Side-chain replacements in a minibinder against a Pantoea YCII-related domain-containing protein

Target sequence: MLFAVRFYDRADRADIRKIYMDAHLQWLESVRSGVLIAGSLREHATAHPDGALWIVEAESKEAVETLLKQDPFWQVGLRHNVDIRLWSKAFDSPVTL

Starting binder sequence: MSNREKFEKILRELLEAVKNDLKKAKTEKEAEELREDFINAGKVGEKYYPYPGAEEKRKEYEKELDKIVKLYKKLIRKRNN

Co-folded model of the target and the binder:
Amino acid sequence: MLFAVRFYDRADRADIRKIYMDAHLQWLESVRSGVLIAGSLREHATAHPDGALWIVEAESKEAVETLLKQDPFWQVGLRHNVDIRLWSKAFDSPVTL
Amino acid sequence: MSNREKFEKILRELLEAVKNDLKKAKTEKEAEELREDFINAGKVGEKYYPYPGAEEKRKEYEKELDKIVKLYKKLIRKRNN
Repeated sequence: MLFAVRFYDRADRADIRKIYMDAHLQWLESVRSGVLIAGSLREHATAHPDGALWIVEAESKEAVETLLKQDPFWQVGLRHNVDIRLWSKAFDSPVTL
Repeated sequence: MSNREKFEKILRELLEAVKNDLKKAKTEKEAEELREDFINAGKVGEKYYPYPGAEEKRKEYEKELDKIVKLYKKLIRKRNN
């Protein structure tokens, strides 16, 4: 199954995001078999990131929850909230970015 | 960078971030929360960049922060009295 995972970050944590970015990216690399697309979100081009969007392949919503809690960003309290929804491709062709 | 270099960079940057937030703390409770946040974040950094002696290095930074937090708690008490 594919899930869209939408993170909402704490507004006052820009320092901790910077400090843990390398740990976060290293962890993301280790789980790339499940976290198929990852990226930050911002309101406009010059804004600081305020969240993230992932596309995750997993057996259940509970498996997604277990996975995301391993993220250094989750563990240091950057993520204020998360929304997890089933996701479907509109087209059958592979997604490339 | 080695795990030692990565983790010690995290500790330095965390300490600076907490020190800047301590300047803004208005209550002793706020200062204590900042100390606790440092301890938690330091343990996370240690988990991701382990090396022999990482715990000792983290505790060195915690001891330094304890001195700083005690100073700010005293200043807060003076302002509130």

Every structure and every effect on binding described here comes from computation, not from experiment.

1. Problem: Binder I10, in helix 1, rests against target I19 and Y20. Before I10W goes on an order sheet, does it hurt binding? Solution: Yes, predicted binding suffers badly. The binder can no longer be placed reliably, perhaps because tryptophan is too bulky here. The starting design remains the running best.

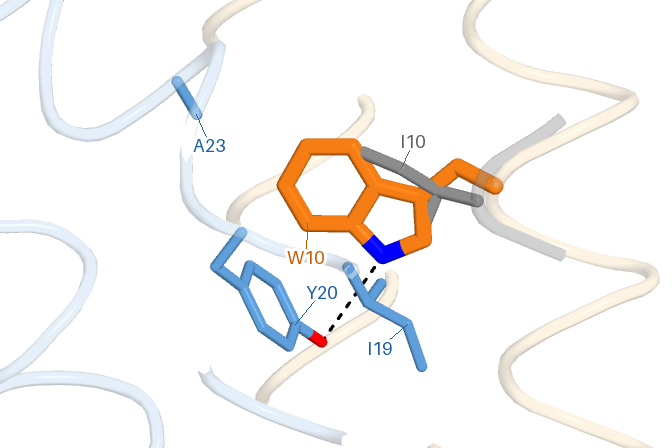
I10W with target I19, Y20 and A23; the old side chain is gray, the new one orange and the target residues blue. Dashes in these pictures mark polar contacts in a single prediction; the text goes by what most predictions agree on, which may be fewer bonds.

2. Problem: Would I10Y, replacing that same contact with target I19 and Y20, hurt how the binder sticks? Solution: Yes, it is predicted to hurt severely. No dependable docking emerges, suggesting that this smaller ring also fits poorly. I10 stays.

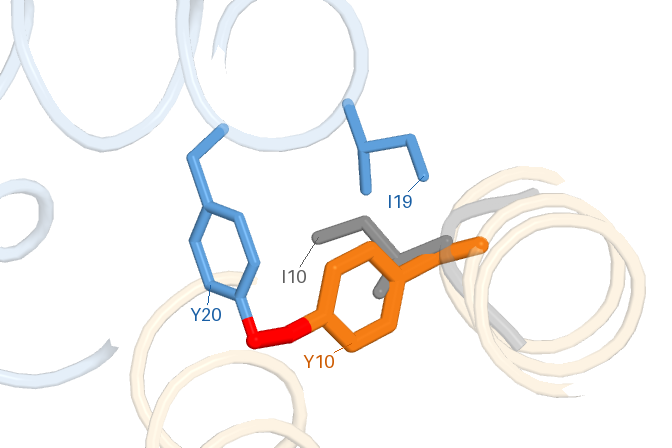
I10Y with target I19 and Y20.

3. Problem: Binder A17, in helix 1, touches target D15. How does A17R look for binding? Solution: Promising: predicted binding improves. Arginine lies against target D15 and I16 and forms a salt bridge with D15, which probably outweighs the nearby positive charge of target R13. Packing also shifts elsewhere. A17R joins the running best.

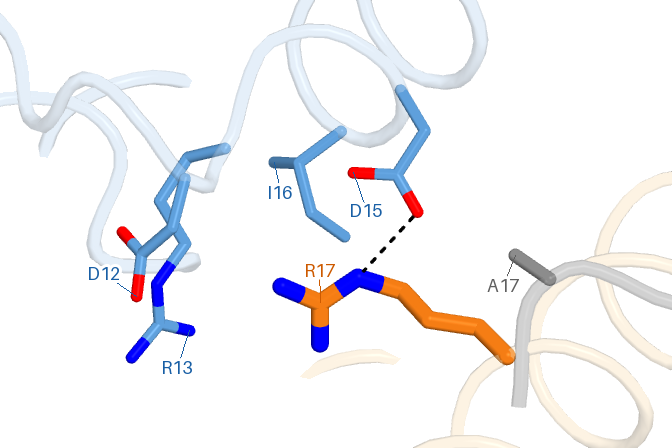
A17R with target R13, D15 and I16.

4. Problem: Binder D37, in helix 2, has no consistent target contact. In what direction, if any, would D37E move binding? Solution: Predicted binding stays about level. The longer acid only grazes target R13, apparently too lightly to matter. D37 stays.

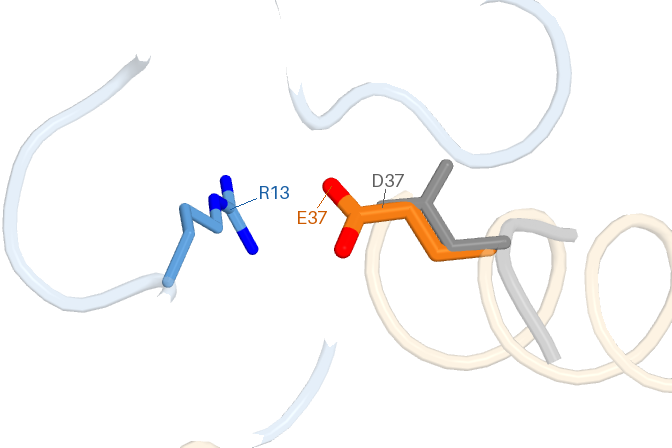
D37E with target R13.

5. Problem: Binder A41, in helix 2, hydrogen-bonds through its backbone to target Y20. Before ordering A41M, should we expect it to hurt binding? Solution: No, it is predicted to help. Methionine keeps that bond and reaches target I16, Y20 and V76, plausibly filling hydrophobic space that alanine leaves empty. Among other shifts, binder D37 gains a salt bridge to target R13. A41M is carried forward.

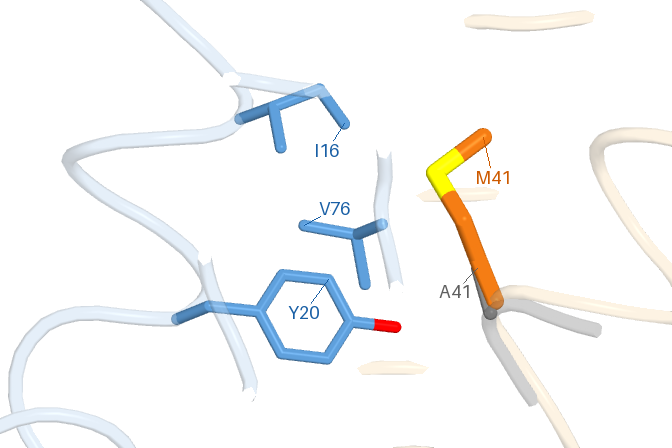
A41M with target I16, Y20 and V76.

6. Problem: In the running best, binder I10 sits against target I19 and Y20. Would I10F hurt the binder's grip? Solution: Yes, the predicted loss is large, with no trustworthy placement. Phenylalanine lacks a polar group, so bulk or shape is the likely trouble with all three aromatics. I10 stays.

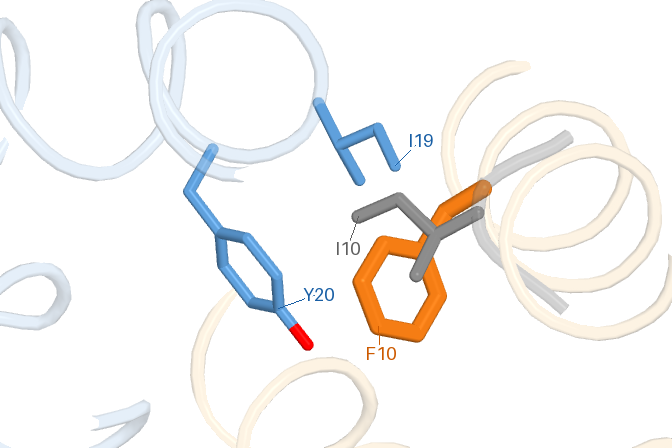
I10F with target I19 and Y20.

7. Problem: Now that binder D37 forms a salt bridge with target R13, how does D37E look? Solution: Unremarkable, with predicted binding essentially unchanged. Glutamate makes the same bridge, so either acid seems to serve. The replacement is not kept.

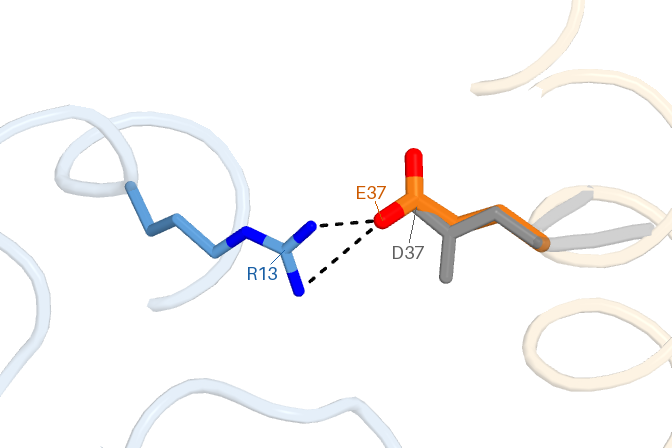
D37E with target R13.

8. Problem: Which way, if any, would I10V move binding, given that binder I10 contacts target I19 and Y20? Solution: Computed binding stays about where it is. Valine retains target I19 but loses Y20, as does binder M41. A smaller branched side chain appears tolerable where rings are not. The running best keeps I10.

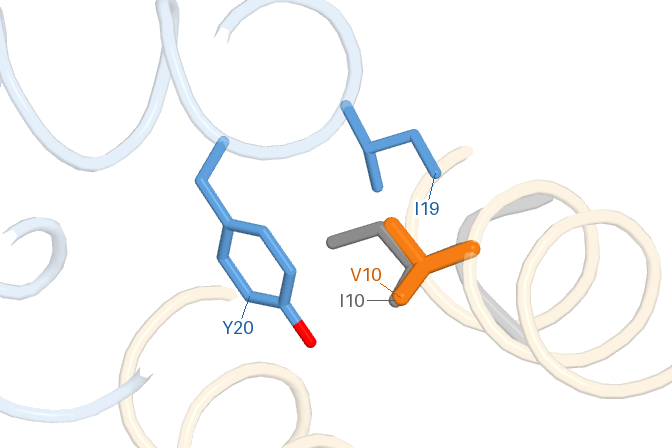
I10V with target I19 and Y20.

9. Problem: Binder Y48, in helix 2, contacts target A23, W27 and P72 and hydrogen-bonds to the backbone of target Q70. Before Y48F is ordered, does it hurt binding? Solution: No, it actually helps in the prediction. The ring stays against target W27 and P72, while the hydrogen bond and some packing disappear. The hydroxyl may cost more to bury than its bond repays, but the contacts alone do not explain the gain. Y48F is kept.

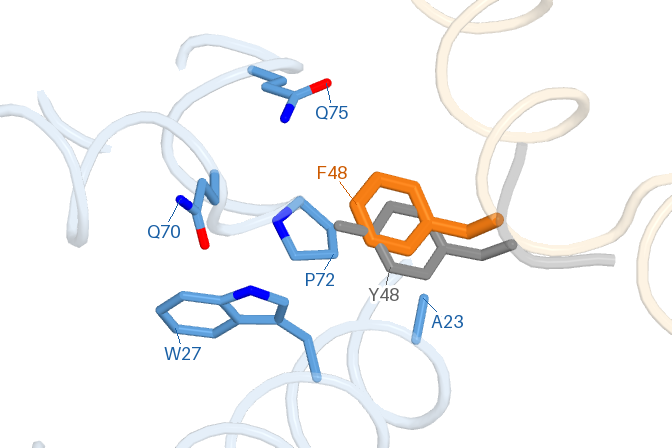
Y48F with target A23, W27, Q70 and P72.

10. Problem: Binder R17 pairs with target D15, touches I16 and lies near R13. Would R17W hurt how the binder sticks? Solution: Yes, it is predicted to hurt. Tryptophan spreads over target R13, D15, I16 and I19, but the salt bridge goes, and binder L14 loses target Y20. Broader coverage apparently fails to repay those losses. R17 stays.

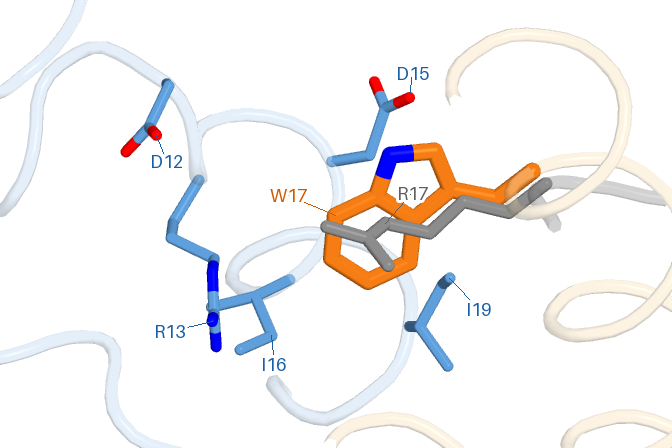
R17W with target R13, D15, I16 and I19.

11. Problem: Binder K78, in helix 3, makes no lasting contact with the target. How does K78L look for binding? Solution: Unremarkable: the prediction hardly changes. Leucine makes no lasting contact either, presumably because the position lies away from the interface. K78 stays.

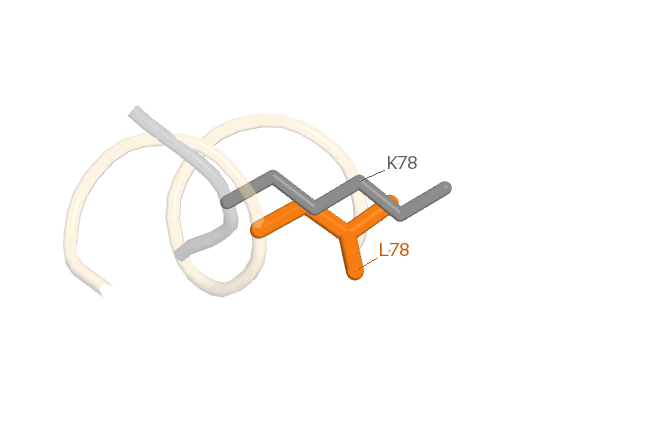
K78L, with no target residue near enough to draw.

12. Problem: Binder F48 leans on target W27 and P72. In what direction, if any, would F48I move binding? Solution: Downward, by prediction. Isoleucine touches target A23 and P72 but misses W27, and binder K47 loses its hydrogen bond to target Q75. Both tyrosine and phenylalanine contact that tryptophan, suggesting that a ring's reach matters. F48 stays.

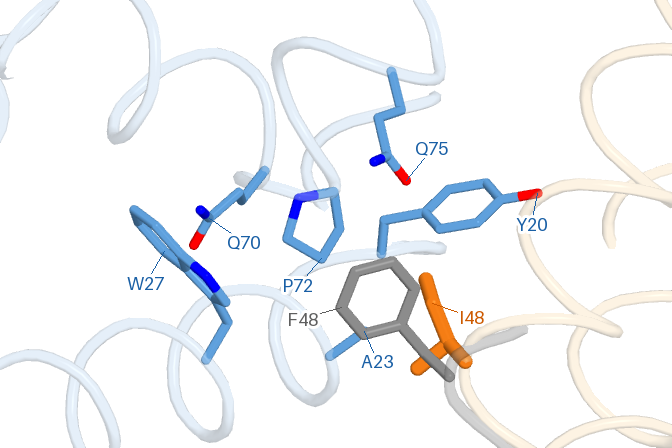
F48I with target A23, W27, P72 and Q75.

13. Problem: Binder I10 contacts target I19 and Y20. In helix 2, binder N40 hydrogen-bonds to the backbone of target Q75, binder M41 engages target I16, Y20 and V76, and binder G45 brushes target Y20. Before I10V/N40F/M41W/G45V goes on an order sheet, does it hurt binding? Solution: Yes, predicted binding suffers greatly, and no reliable complex emerges. Three enlarged residues may crowd the interface, though none can be blamed individually. The running best stands.

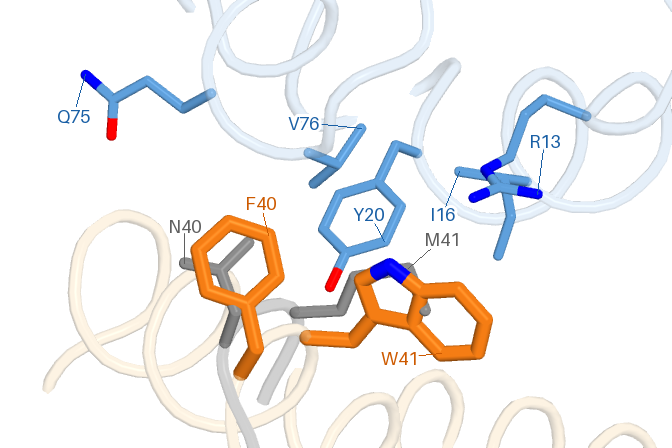
M41W and N40F with target R13, I16, Y20, Q75 and V76.

14. Problem: Binder I10 and G45 have the contacts just described, binder V44 in helix 2 meets target Q75 and V76, and binder F48 meets target W27 and P72. Would I10R/V44R/G45Q/F48G hurt the binder's hold? Solution: Yes, it is predicted to hurt severely, leaving the binder's placement uncertain. Putting charges at hydrophobic contacts while removing a ring plausibly dismantles the packing, but this round cannot separate the effects. None is kept.

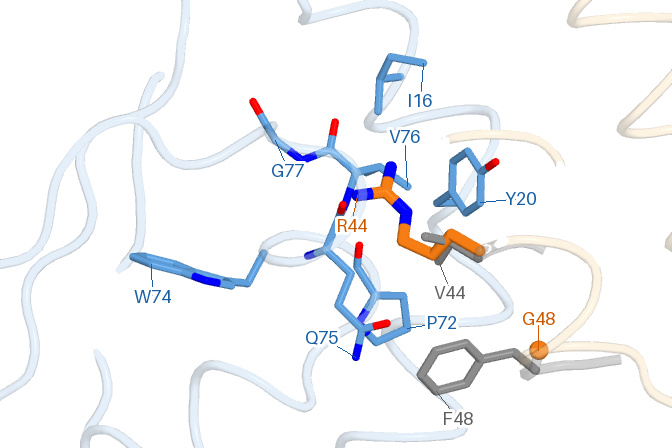
V44R and F48G, laid onto the earlier design's pose, with target Y20, P72, Q75 and V76.

15. Problem: Binder I10 touches target I19 and Y20, and binder R17 and D37 form salt bridges with target D15 and R13, respectively. Binder D21, in helix 1, has no regular target partner. How does I10V/R17A/D21S/D37E look? Solution: Promising: predicted binding improves. Valine contacts target I19 and Y20, alanine skims target D15, I16 and I19, and serine just reaches target R13. Glutamate bridges target R10 and R13, and binder F38 gains contact with target I16. The replacements may let this edge of the interface settle more favorably, but none earns the credit alone; I10V and D37E are each about neutral in earlier rounds. All four are carried forward.

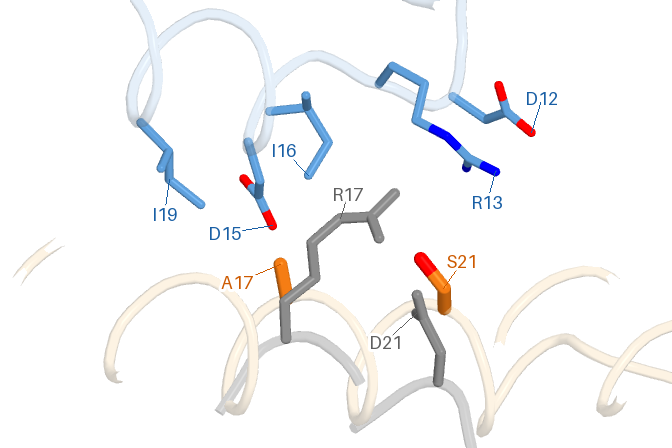
R17A and D21S with target R13, D15, I16 and I19.

16. Problem: Binder E37 forms salt bridges with target R10 and R13. Which way, if any, would E37R move binding? Solution: Predicted binding roughly stays put. The bridges vanish and arginine sits near the like charge of target R13, so the contacts do not explain the result. Perhaps these charge pairs contribute little overall. E37 stays.

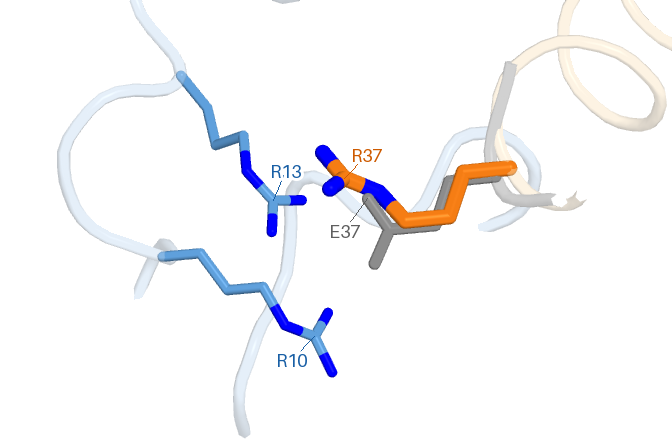
E37R with target R10 and R13.

The best design overall comes from round 15 and is predicted to bind far better than the start, with a confidently modelled interface. It carries I10V/D21S/D37E/A41M/Y48F, with position 17 back at alanine.

Final binder sequence: MSNREKFEKVLRELLEAVKNSLKKAKTEKEAEELREEFINMGKVGEKFYPYPGAEEKRKEYEKELDKIVKLYKKLIRKRNN

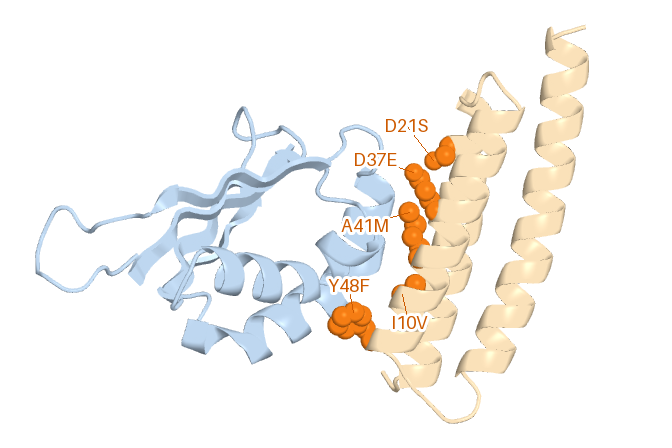
The final complex, with the target pale blue, the binder pale orange and side chains that differ from the start as orange spheres.

What does this target want from a binder? The predictions favor hydrophobic side chains of well-matched size. Against target I19 and Y20, they favor isoleucine or valine at binder position 10, alongside binder L14. At binder position 41 they prefer methionine to alanine, reaching target I16, Y20 and V76, with binder V44 covering target Q75 and V76 nearby. At binder position 48, facing target W27 and P72, they prefer phenylalanine to tyrosine or isoleucine.

Polar contacts surround this core: binder K6 and Y49 meet target D22, and binder N40 and K47 meet target Q75, though none is tested alone. Arginine at binder position 17 helps in one setting yet is dispensable in another, and position 37 tolerates either charge. The predictions argue against aromatics at binder position 10, tryptophan in place of arginine at 17, and combined replacements that crowd the core or trade its hydrophobic side chains for charged ones.